# Fitting a minibinder to DnaJ

The binder covers two helices and the connecting loop of the molecular chaperone DnaJ from Sulfurospirillum, a surface where aromatic side chains are bordered by lysines.

Target sequence, possibly a single domain: MTYNEFEKAVEVMQLCTKVTQENLKARYKELSKLYHPDMPTGDAKKFDELAHAYRLLKTYMQEYKFSFTKEEFSEQHPTILNMEDWLSGRG

Starting binder, 67 residues: SSEAMATMNRLNLETFDAIDNGASAETFEELLRQVKEAKRRYKGDLATLLADILIDFLEDAIRKARQ

Binder helix 1 runs past target Lys29 and Lys33 and the loop at His36, while helix 3 crosses target Phe47, Ala51, Tyr28 and Tyr54. All structures and binding effects here are computed, not measured. Each variant changes binder residues in the current lead, initially the starting design.

## 1. Positions 46 and 50

This variant has glutamate in place of Leu46, which touches target Asp48, and valine in place of Leu50, which touches target Phe47. Predicted binding is essentially unchanged, so the lead stays. Valine keeps Phe47, while glutamate meets target His52 instead.

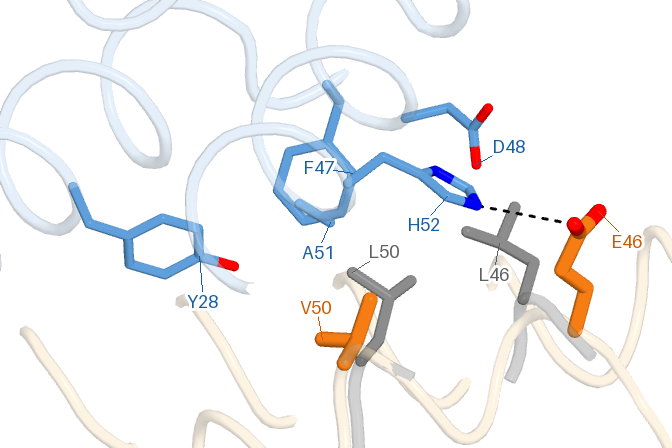
Glutamate 46 and valine 50 (orange, old side chains gray) with target Phe47, Asp48 and His52 (blue). Here and below, any dashes link polar atoms that lie close in one sampled model; the discussion ignores those that don't recur across predictions.

## 2. Positions 49 and 57

Valine goes in place of Leu49, which contacts target Ala51, His52 and Arg55, and glutamate in place of Phe57, which contacts target Lys25, Tyr28 and Tyr54. The pair is computed to be strongly unfavorable. Valine keeps its partners; glutamate salt-bridges Lys25 and hydrogen-bonds Tyr54 but leaves Tyr28. Lost aromatic packing may be responsible, though neither change is isolated.

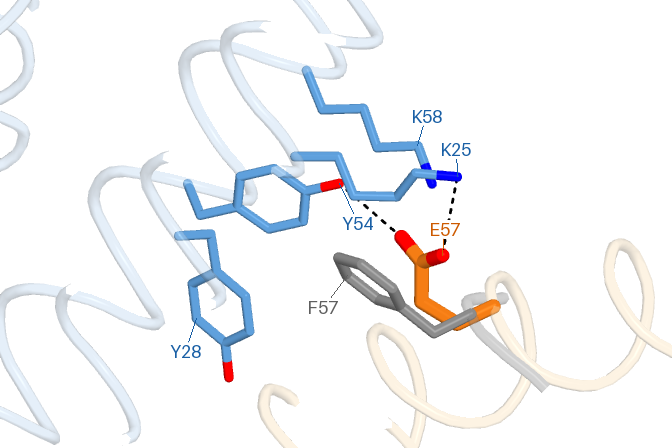
Glutamate in place of Phe57, with target Lys25, Tyr28 and Tyr54.

## 3. Position 53

Here leucine stands in place of Ile53, which nestles among target Tyr28, Ala51 and Tyr54. By the model, this variant is far less likely to bind. The partners are identical, so contacts offer no explanation; side-chain shape may matter.

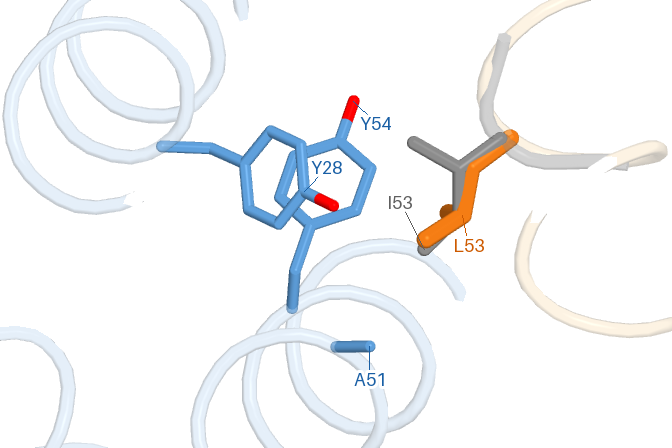
Leucine in place of Ile53, with target Tyr28, Ala51 and Tyr54.

## 4. Positions 9 and 58

Leucine goes in place of Asn9, beside target His36 and Pro37, and asparagine in place of Leu58, which has no steady target partner. Together they are predicted to improve binding, and both enter the current lead. Leu9 adds target Phe47 and a backbone hydrogen bond with His36. Extra nonpolar packing is a plausible cause, although position 58 could contribute.

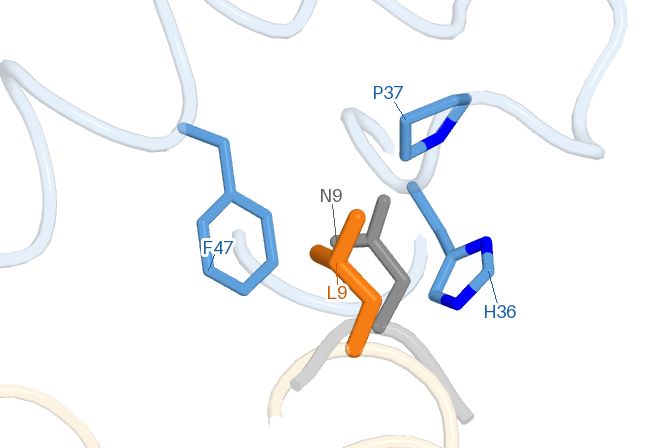
Leucine in place of Asn9, with target His36, Pro37 and Phe47.

## 5. Positions 46 and 57

The changes are asparagine in place of Leu46, against target Asp48, and methionine in place of Phe57, against target Lys25, Tyr28 and Tyr54. They are predicted to be severely damaging. Asparagine finds no steady partner, methionine misses Tyr28, and binder Leu9 loses target His36. Again, the missing ring may matter.

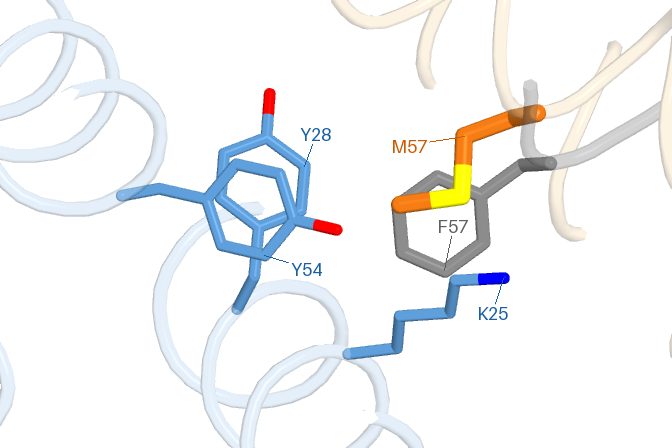
Methionine in place of Phe57, with target Lys25, Tyr28 and Tyr54.

## 6. Positions 16 and 53

Methionine goes in place of Phe16, now on target Tyr28 and Lys29, and valine in place of Ile53, on target Tyr28, Ala51 and Tyr54. The computed effect is about neutral, and neither is kept. Methionine adds target Lys33 while valine loses Ala51, so gains may offset losses.

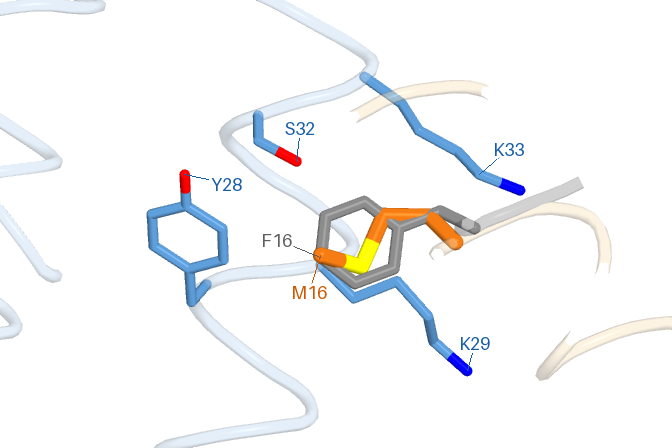
Methionine in place of Phe16, with target Tyr28, Lys29 and Lys33.

## 7. Positions 46 and 53

This variant combines glutamine in place of Leu46, on target Asp48, with leucine in place of Ile53, on target Tyr28, Ala51 and Tyr54. It is predicted to impair binding. Glutamine disengages, and leucine additionally reaches target Arg55. Given variant 3, leucine is the likelier cause.

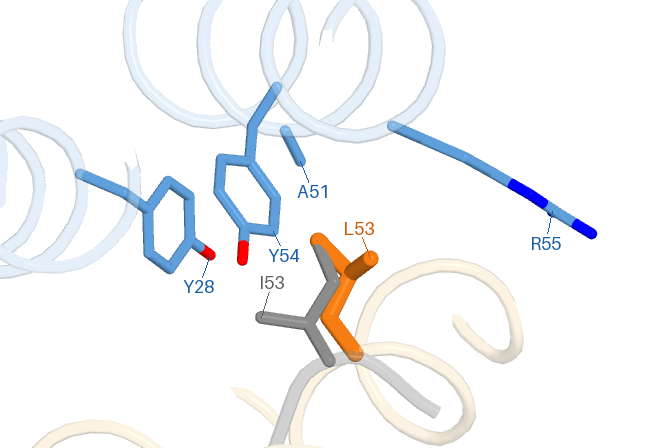
Leucine in place of Ile53, with target Tyr28, Tyr54 and Arg55.

## 8. Position 46

Methionine goes in place of Leu46, the neighbor of target Asp48. It is predicted to be tolerated, without displacing the lead. Methionine also touches target His52, apparently to little effect.

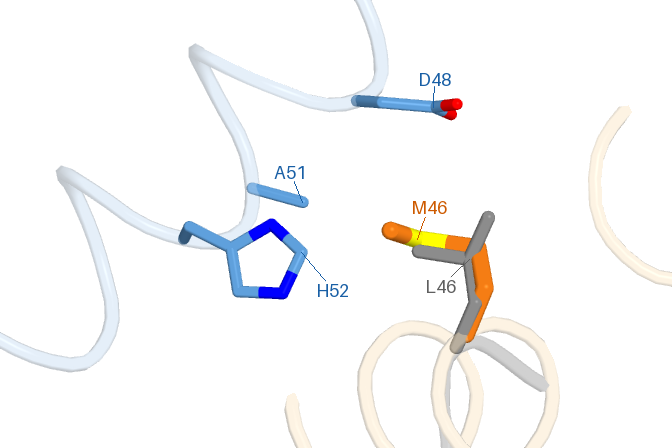
Methionine in place of Leu46, with target Asp48 and His52.

## 9. Positions 20 and 46

Glutamate appears in place of both Asp20, which salt-bridges target Lys29 and Lys33, and Leu46, on target Asp48. The result is computed to be highly unfavorable. Glu20 keeps only Lys33, binder Asp17 loses its bridge to that lysine, and Glu46 sits near the like-charged Asp48. Since variant 1 accommodates Glu46, the disrupted bridges seem the likelier cause.

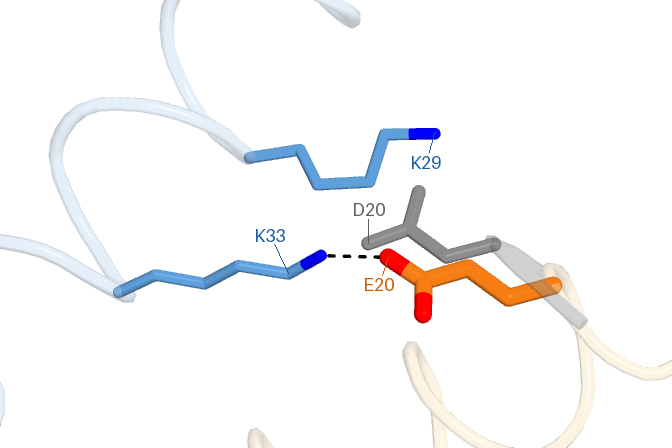
Glutamate in place of Asp20, with target Lys29 and Lys33.

## 10. Position 12

Isoleucine goes in place of Asn12, which hydrogen-bonds target Ser32 and touches target Phe47. The change is predicted to be advantageous and joins the current lead. Isoleucine gives up the hydrogen bond but keeps Phe47, while binder Leu13 gains target His36 and Met39. Nonpolar packing here seems worth more than that bond.

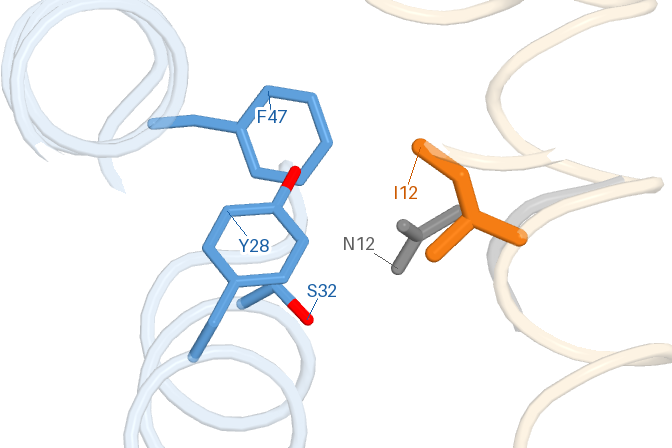
Isoleucine in place of Asn12, with target Ser32 and Phe47.

## 11. Positions 53 and 64

Proline goes in place of Ile53, among target Tyr28, Ala51 and Tyr54, and glutamate in place of Lys64, which salt-bridges target Glu22 near Lys25. Binding becomes much less likely, by the model. The binder cannot be placed reliably; proline may distort helix 3, and glutamate may repel Glu22.

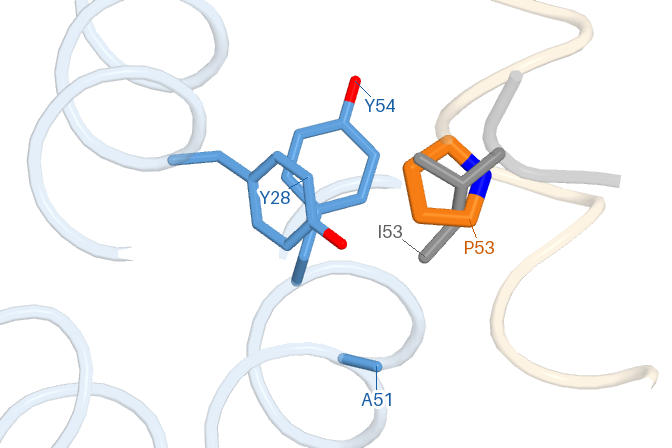
Proline in place of Ile53, with target Tyr28, Ala51 and Tyr54.

## 12. Positions 9 and 64

This variant has threonine in place of Leu9, on target His36, Pro37 and Phe47, and asparagine in place of Lys64, paired with target Glu22. It is predicted to impair binding greatly. Threonine retains its partners, but the Glu22 bridge disappears and binder Leu13 loses target Met39. Either change could be responsible.

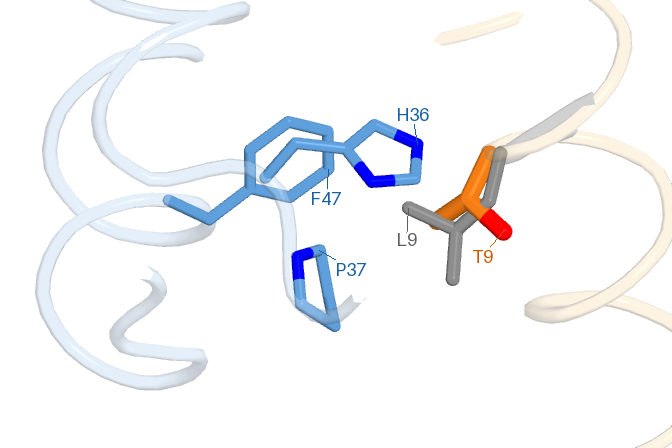
Threonine in place of Leu9, with target His36, Pro37 and Phe47.

## 13. Positions 12 and 17

Methionine goes in place of Ile12, on target Phe47, and tyrosine in place of Asp17, which salt-bridges target Lys33. The combination is computed to be unfavorable. Methionine keeps Phe47, tyrosine has no steady partner, and binder Leu13 leaves target Met39. The lost charge pair plausibly contributes.

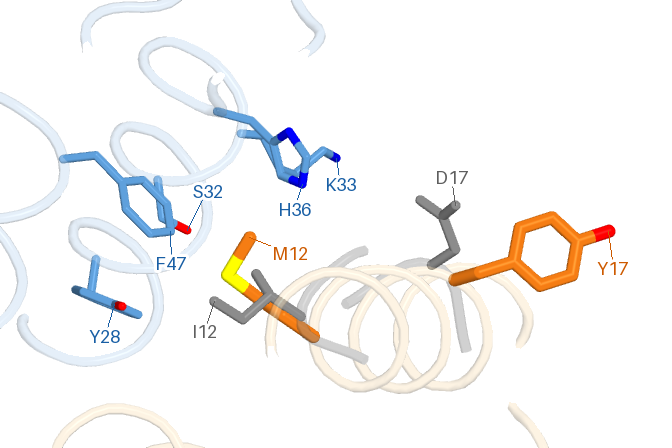
Methionine 12 and tyrosine 17, with target Lys33 and Phe47.

## 14. Position 57

Tyrosine stands in place of Phe57, whose ring lies against target Lys25, Tyr28 and Tyr54. Predicted binding hardly shifts, and phenylalanine stays. Tyrosine preserves those contacts and hydrogen-bonds the Lys25 backbone, suggesting that the ring matters more than the hydroxyl.

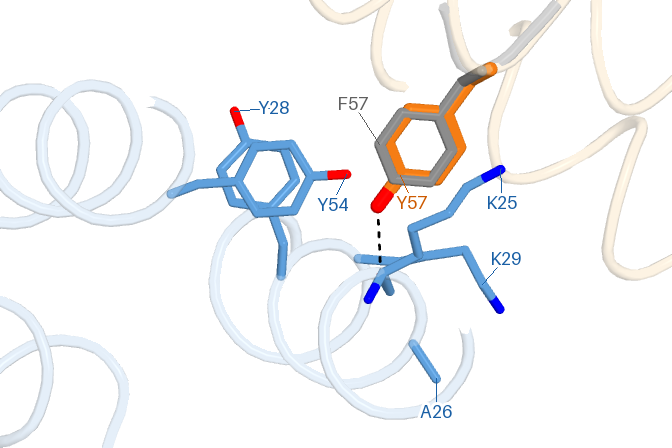
Tyrosine in place of Phe57, with target Lys25, Tyr28 and Tyr54.

## 15. Positions 17 and 57

Glutamate in place of Asp17, the partner of target Lys33, accompanies tyrosine in place of Phe57, on target Lys25, Tyr28 and Tyr54. This is predicted to be damaging. Tyrosine behaves as it does alone, which points to glutamate: despite its matching charge, the longer side chain loses Lys33.

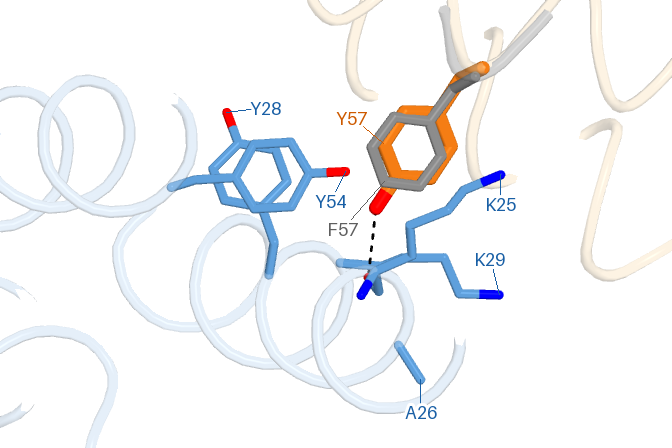
Tyrosine in place of Phe57, with target Lys25, Tyr28 and Tyr54.

## 16. Position 9

Valine goes in place of Leu9, which rests on target His36, Pro37 and Phe47. The variant is less likely to bind, by the model. Valine keeps these neighbors but loses the backbone hydrogen bond with His36, while binder Leu13 and Asp17 lose target Met39 and Lys33, respectively. The shorter side chain may reseat helix 1.

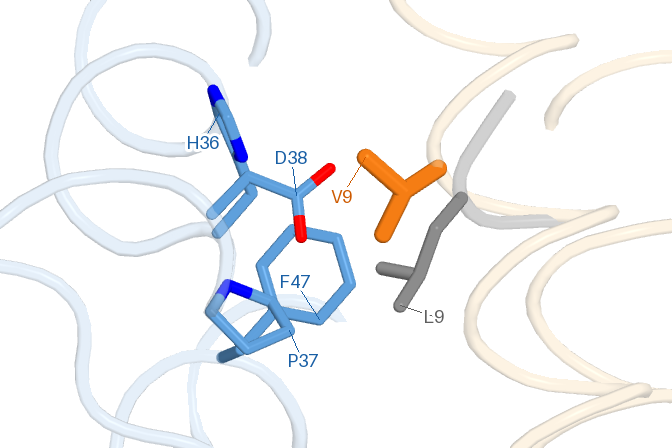
Valine in place of Leu9, with target His36, Pro37 and Phe47.

## 17. Positions 16 and 60

Tyrosine appears in place of both Phe16, on target Tyr28, Lys29 and Lys33, and Asp60, which salt-bridges target Lys25 near Glu22. The pair is computed to be very unfavorable. No dependable binding arrangement emerges, so crowding at 16 and a lost bridge at 60 remain guesses.

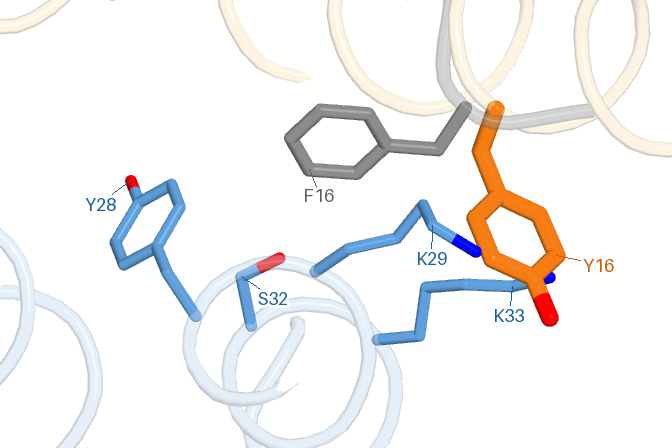
Tyrosine in place of Phe16, overlaid on the lead's pose, with target Tyr28, Lys29 and Lys33.

## What this surface wants

The best design is variant 10, which carries Leu9, Ile12 and Asn58 and is predicted to bind better than the start, with a confidently modelled interface.

Final sequence: SSEAMATMLRLILETFDAIDNGASAETFEELLRQVKEAKRRYKGDLATLLADILIDFNEDAIRKARQ

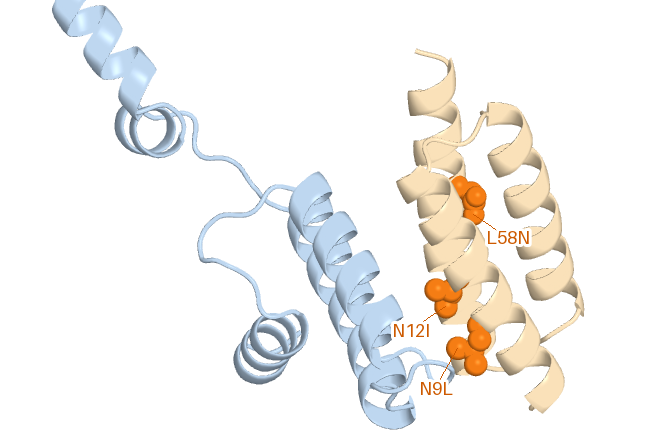
The final complex, with target pale blue, binder pale orange and changed side chains as orange spheres.

The predictions favor nonpolar side chains facing target Phe47 and the neighboring loop: leucine at binder position 9, in preference to valine, and isoleucine at 12. Against target Tyr28 and Tyr54, they favor isoleucine at 53 and an aromatic ring at 57. Binder Phe16 also covers Tyr28, though methionine is tolerated there alongside valine at 53. Position 46 appears more permissive.

Around this core, the predictions favor short aspartates at 17 and 20 for target Lys29 and Lys33, and retaining binder Asp60 and Lys64, although this evidence comes from paired changes. They argue against leucine or proline at 53, removing the ring at 57, and lengthening the aspartates on helix 1.